User: The target is a two-component hybrid sensor and regulator from Oceanicaulis, possibly just one domain of it: MTSLIIEDSLIDASLITSALEARGYGDLKVFERAEDALDYIRSDAAKPDFCLVDSRLPGMSGSDFIKLVKKCGKMDGVPCISLSTSNLKDEIRIALEAGADGYFVKPSDLEEYERVIARIIEAHLSA

The starting design is an 80-residue minibinder: DDEELRAAEAEFFPLLAEFMRVYLRYRRVRAAARRTGSEELAREVERLRREFDAMIVAARKLERRVEELREERARRRAAQ

Predicted complex (target, then binder):
């Protein structure tokens, strides 16, 4: 089970990975730039089971990344979840129109981060 | 300007280093607690979690400030 995390903040990346590991998801590939995540996806690497994408990234945006991933047949059936500091309706709409399978707001502390990650897992990963 | 950015970075990077030390220790101790069932290690995991919570507000504020100052510098240099 491989999870892709696209997040340019070292703080947020650390919180996300901690919360995933707490739930038993330890095969994590972390990218600061969406371009690097695309290169990984296009390589011979195994298809990931899950992508968690920051909506705001340097260079290619999270929404643009999701649009490209959703056109990639190799990624068929892979949940791509947008994670953002914003709960504004327009930003949610943009992410969902890009093809995001879910949209979650970044919380402010570790316990809340773990709760949000647990909700994402229950909604999109749990069998 | 550049002086303000250097000051923000000088404050941010030591805090980031400490945050990363706590995070890596948290991961290691939690793995050991799960492997052994040790109550002592479980208490250490909880202490480390509380330490995260104490750091996170300040760390996020500084990271945002550094990002803002870097963007301001980039805009200023692009206008030259």
């Amino acid at each position: 089970m491989t999870s892709l995390i696209i997040e340019d903040s070292l703080i947020d990346a650390s919180l996300i990975t901690s919360a995933l590991e707490a739930r038993g998801y330890g095969d994590l590939k972390v990218f600061e730039r969406a371009e690097d995540a695309l290169d990984y996806i296009r390589s011979d690497a195994a298809k990931p089971d899950f992508c968690l994408v920051d909506s705001r990234l340097p260079g290619m945006s999270g929404s643009d990344f999701i649009k490209l991933v959703k056109k990639c047949g190799k990624m068929d059936g892979v949940p791509c979840i947008s994670l953002s500091t914003s709960n504004l309706k327009d930003e949610i709409r943009i992410a969902l129109e890009a093809g995001a399978d879910g949209y979650f707001v970044k919380p402010s502390d570790l316990e809340e981060y773990e709760r949000v990650i647990a909700r994402i897992i229950e909604a999109h990963l749990s069998a | 300007d550049d002086e303000e950015l250097r000051a923000a970075e000088a404050e941010f990077f030591p805090l980031l280093a400490e945050f990363m030390r706590v995070y890596l220790r948290y991961r290691r101790v939690r793995a050991a607690a799960r492997r052994t069932g040790s109550e002592e290690l479980a208490r250490e995991v909880e202490r480390l979690r509380r330490e995260f919570d104490a750091m996170i507000v300040a760390a996020r504020k500084l990271e945002r400030r550094v990002e803002e100052l870097r963007e301001e510098r980039a805009r200023r240099r692009a206008a030259q």

Where does it sit?

Model: Its two helices cover a hydrophobic patch formed by the target's L10, I11, L15 and L110, bordered by acidic residues including D8, D12, D109, E111 and E114. All structures and effects here are computed rather than measured, with each effect drawn from a comparison of modelled interfaces.

User: What does E63Q do in the binder's second helix?

Model: E63 hydrogen-bonds to the target's S9 and the backbone of L10, and rests against S9 and I11. The substitution is predicted to weaken binding greatly, and the variant has no reliable placement. Glutamine is similar in size, so the charged carboxylate may be what matters. The starting design remains the baseline.

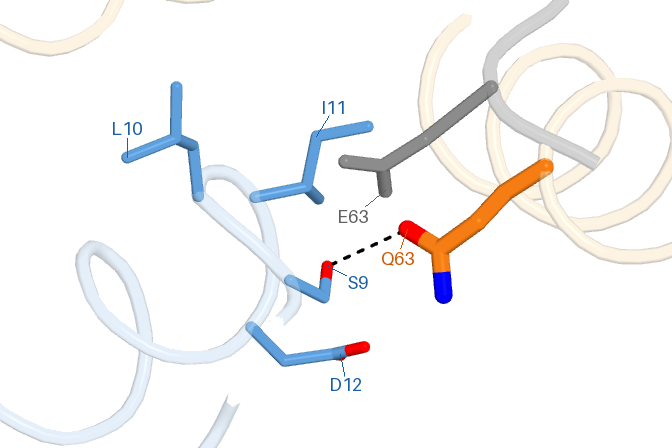
E63Q, with the old side chain in gray, the new one in orange, and target residues S9, L10, I11 and D12 in blue. The close-ups each come from a single predicted structure, whose polar contacts are dashed; the text goes by what most predictions agree on, which may be fewer bonds.

User: And I56D, on the same helix?

Model: I56 only grazes the target's I11, L15 and S108. The predicted effect is positive, and I56D enters the baseline. Aspartate itself just brushes target I11, but the binder's R27 and R30 gain salt bridges to target E114 and E111, respectively, suggesting an indirect benefit.

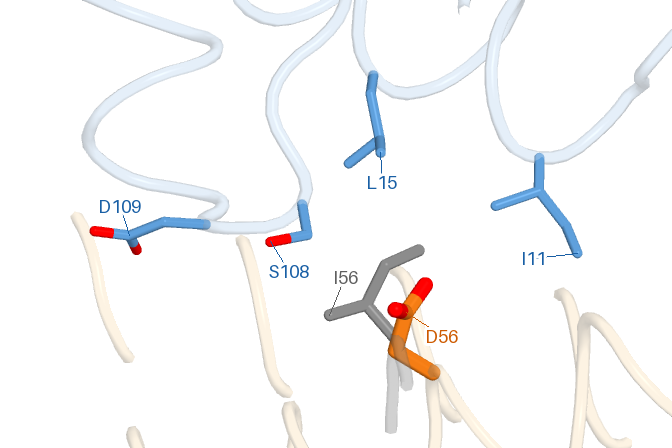
I56D beside target residues I11, L15, S108 and D109.

User: What about L16S in the first helix?

Model: L16 lies against the target's L10 and I11. This variant is predicted to bind worse than the baseline. Serine keeps only a faint contact with L10, probably because it is too small and polar to cover that hydrophobic pair.

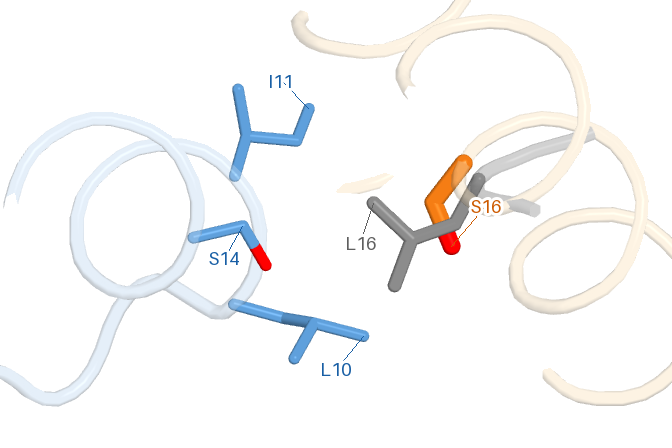
L16S with target residues L10, I11 and S14.

User: How does E63Q fare with D56 in place?

Model: E63 still contacts the target's S9, L10 and I11, and the predicted effect is negative. Glutamine keeps those contacts and adds a hydrogen bond to the I11 backbone. However, binder L16 loses target L10, binder R30 loses its bridge to target E111, and binder R34 approaches the target's like-charged R115. The neutral amide may seat the binder less well.

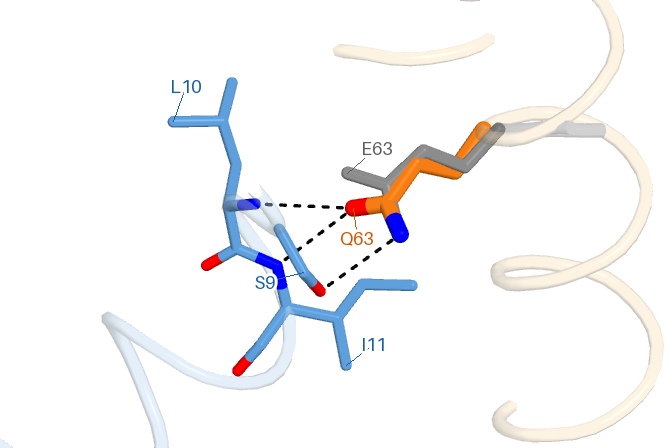
E63Q with target residues S9, L10 and I11.

User: What happens with R49N in the second helix?

Model: In the baseline, R49 forms salt bridges with the target's D109 and E111. The change is predicted to weaken binding. Asparagine hydrogen-bonds to D109, while the binder's Y23 and Y26 gain packing, F19 loses target L110, and R30 loses its bridge to target E111. Removing a positive charge beside these acids is a plausible cause.

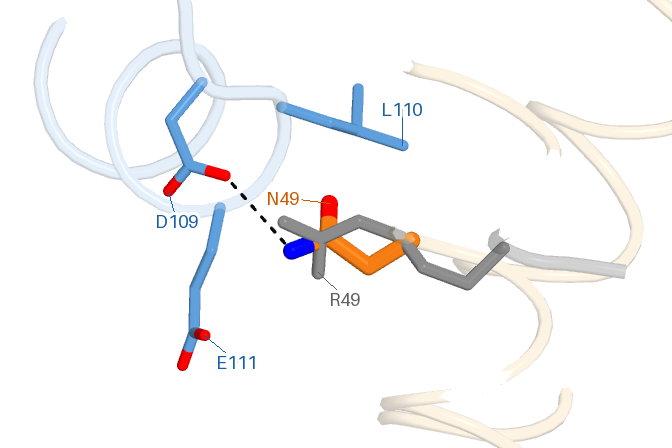
R49N near target residues D109, L110 and E111.

User: And R30K in the first helix?

Model: R30 pairs with the target's E111 and E114. Predicted binding is essentially unchanged, so the baseline keeps arginine. Lysine makes neither salt bridge and sits near target R115, which suggests that these particular bridges contribute little.

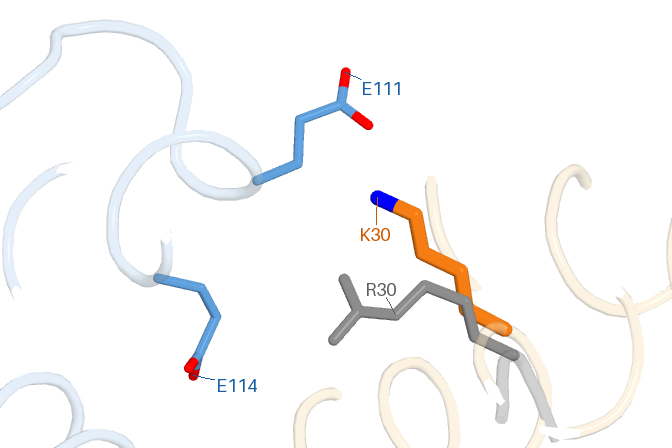
R30K with target residues E111 and E114.

User: What does D56L do?

Model: D56 has only a glancing contact with the target's I11. With leucine, the design is predicted to bind worse. L56 skims target I11, S108 and D109; the binder's F12, F13 and F19 lose packing contacts, while its Y23 and Y26 gain some. Both isoleucine and leucine trail aspartate here, perhaps through how the helices settle, since the local contacts explain little.

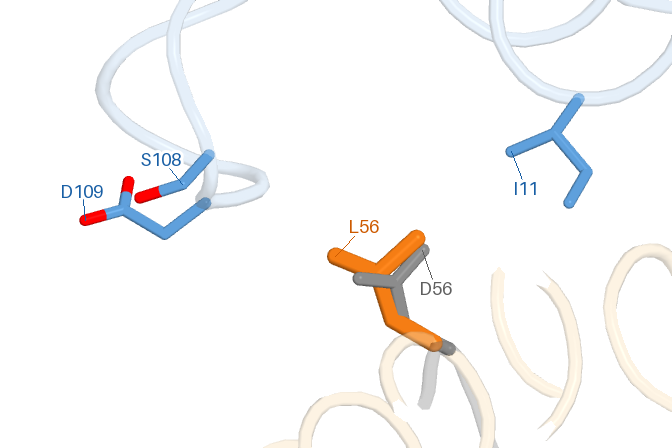
D56L beside target residues I11, S108 and D109.

User: How about F52K in the second helix?

Model: F52 leans on the target's L110. The substitution is predicted to strengthen binding and joins I56D in the baseline. Lysine keeps the L110 contact and forms a salt bridge with target E111, although binder R30 loses its own bridge there and binder D53 now lies near that acid. Lysine probably suits this boundary because it offers a hydrocarbon stem to the leucine and a charged tip to the glutamate.

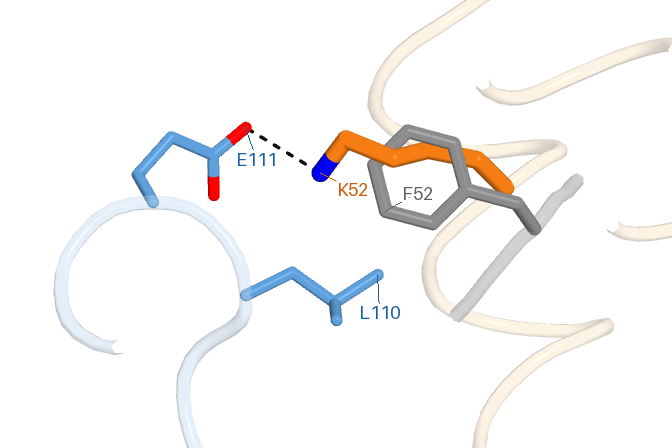
F52K with target residues L110 and E111.

User: What about F12W in the first helix?

Model: F12 sits against the target's L10 and I11. The predicted effect is strongly negative, and no dependable bound arrangement emerges. The larger indole may not fit where the phenyl ring does.

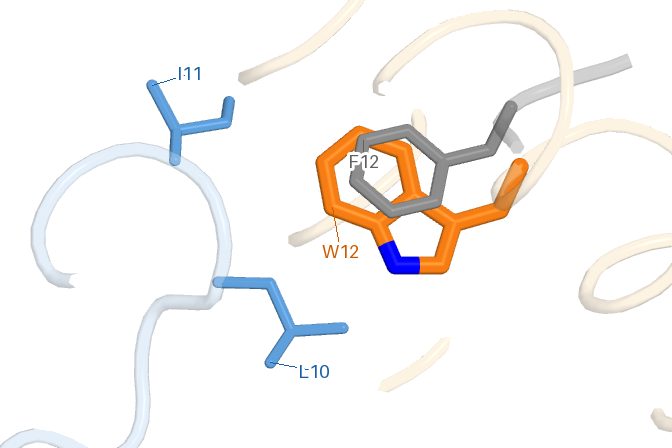
F12W beside target residues L10 and I11.

User: And F19V, further along that helix?

Model: F19 covers the target's L15 and L110. This variant is predicted to bind much worse. Valine makes no consistent contact with the target, and binder A59 loses target I11, though the bridge from binder R30 to target E111 returns. The short side chain probably cannot reach the leucines.

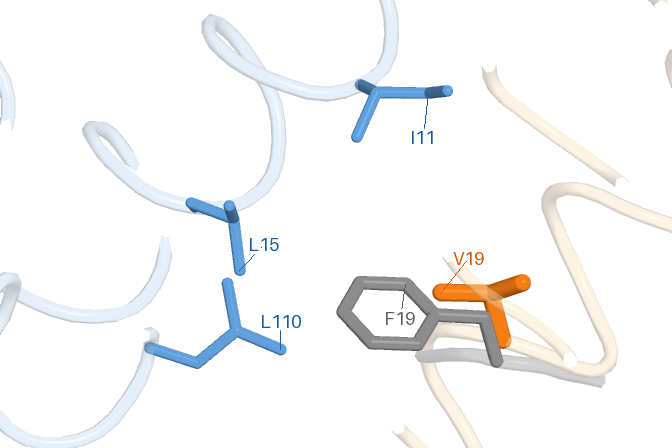
F19V with target residues I11, L15 and L110.

User: What does F19L do at the same position?

Model: It replaces the same ring over target L15 and L110, and is predicted to weaken binding sharply. The variant cannot be placed with confidence. Together with valine, this suggests that the site needs phenylalanine's reach or flat face as well as its hydrophobicity.

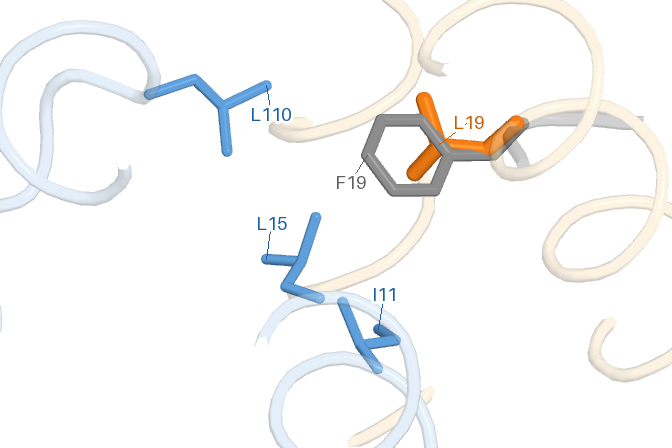
F19L laid onto the baseline's pose, with target residues I11, L15 and L110.

User: How does Y26F fare in the first helix?

Model: Y26 rests on the target's E111 and hydrogen-bonds to it. The predicted effect is neutral, and tyrosine stays. Phenylalanine preserves the packing, and binder R30 regains a salt bridge to E111, so the hydroxyl appears dispensable.

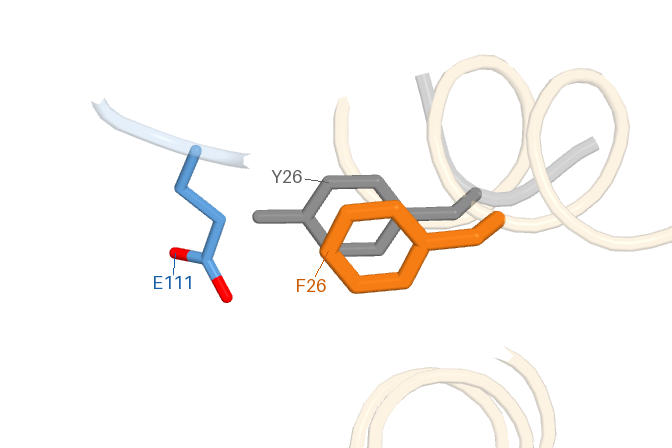
Y26F beside target residue E111.

User: What happens with E67F in the second helix?

Model: E67 lies close to the target's D8, which is also negatively charged. The variant is predicted to bind better, so the baseline becomes F52K/I56D/E67F. The new ring rests against D8, and the gain probably comes from removing repulsion, adding contact, or both.

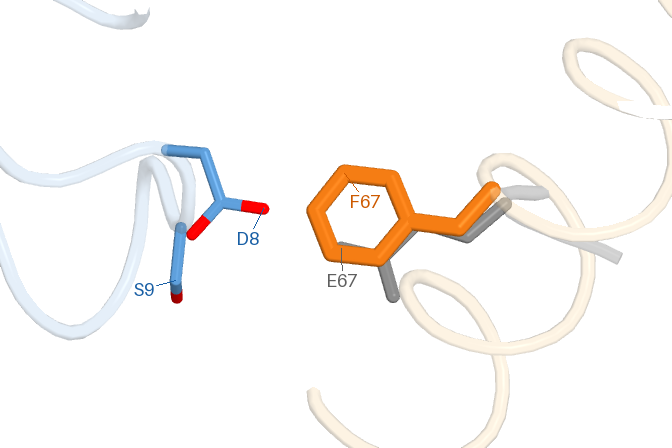
E67F with target residues D8 and S9.

User: And K52R?

Model: K52 touches the target's L110 and pairs with its E111. Predicted binding stays about level, and the baseline retains lysine. Arginine makes the same contacts, while binder R27 gains packing against target E114. Either long, positive side chain seems to serve.

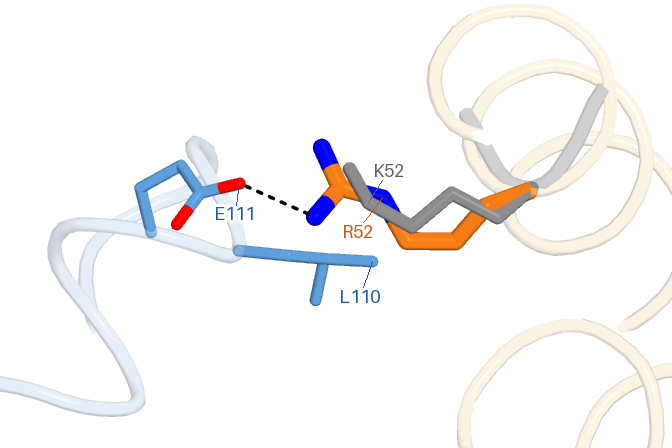
K52R beside target residues L110 and E111.

User: What about R27L in the first helix?

Model: In this baseline, R27 hydrogen-bonds to the target's S18. No appreciable change in binding is predicted, so arginine stays. Leucine lies against target E114, and binder Y23 gains a hydrogen bond to the target's L110 backbone. Meanwhile, binder Y26 loses its hydrogen bond to target E111, and binder R30 its bridge to target E114. These gains and losses may cancel.

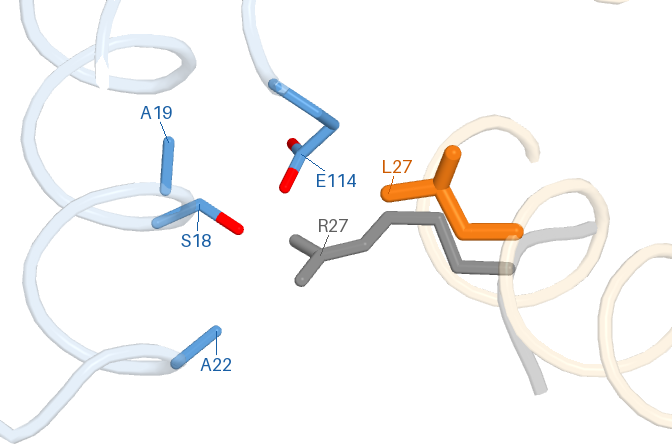
R27L with target residues S18, A19, A22 and E114.

User: What does E63W do?

Model: E63 holds its hydrogen bonds to the target's S9 and L10 backbone, alongside I11. The predicted effect is negative and large, with no trustworthy placement of the binder. Tryptophan is bulky and, like glutamine, uncharged, which fits a preference for a carboxylate at the start of this target helix.

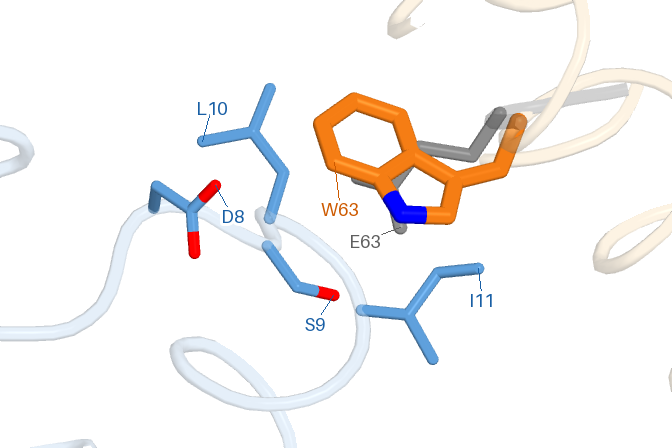
E63W laid onto the baseline's pose, with target residues D8, S9, L10 and I11.

User: And Y23K in the first helix?

Model: Y23 nestles against the target's L15, L110 and E114, and hydrogen-bonds to E114. The design is predicted to bind far worse, and its position on the target becomes uncertain. Lysine could in principle pair with E114, but probably cannot replace the ring's coverage of the leucines.

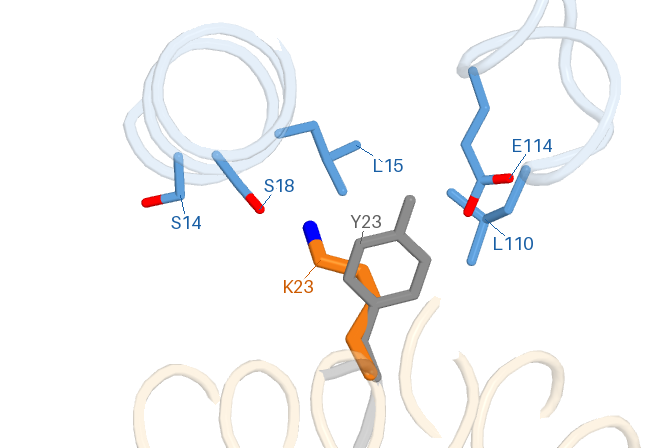
Y23K laid onto the baseline's pose, with target residues S14, L15, S18, L110 and E114.

User: Which design comes out best overall?

Model: F52K/I56D/E67F, which has a confidently modelled interface and is predicted to bind far better than the start. Its sequence is: DDEELRAAEAEFFPLLAEFMRVYLRYRRVRAAARRTGSEELAREVERLRREKDAMDVAARKLERRVFELREERARRRAAQ

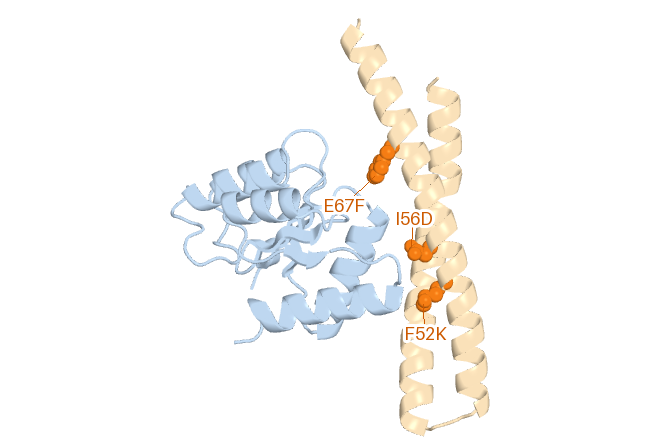
The whole final complex, with the target in pale blue, the binder in pale orange, and the side chains changed by F52K/I56D/E67F as orange spheres.

User: What does this target want from a binder?

Model: The predictions favor a closely fitted hydrophobic face on the binder's first helix, with F12 and L16 over target L10 and I11, and aromatic F19 and Y23 over target L15 and L110. On the second helix, they favor glutamate at 63 for the target's S9 and L10 backbone, lysine or arginine at 52 to span target L110 and E111, aspartate at 56, and phenylalanine over glutamate at 67, beside target D8. Arginine is preferred to asparagine at binder position 49, although its salt bridges are absent from the final interface. Binder R60 pairs with target D12, but no variant tests it.

The binder's polar contacts at 26, 27 and 30 look more forgiving, since Y26F, R27L and R30K each leave predicted binding about the same. The predictions argue against enlarging the binder's F12, making L16 small and polar, removing the rings at 19 or 23, placing a branched hydrophobic residue at 56, or giving up the carboxylate at 63.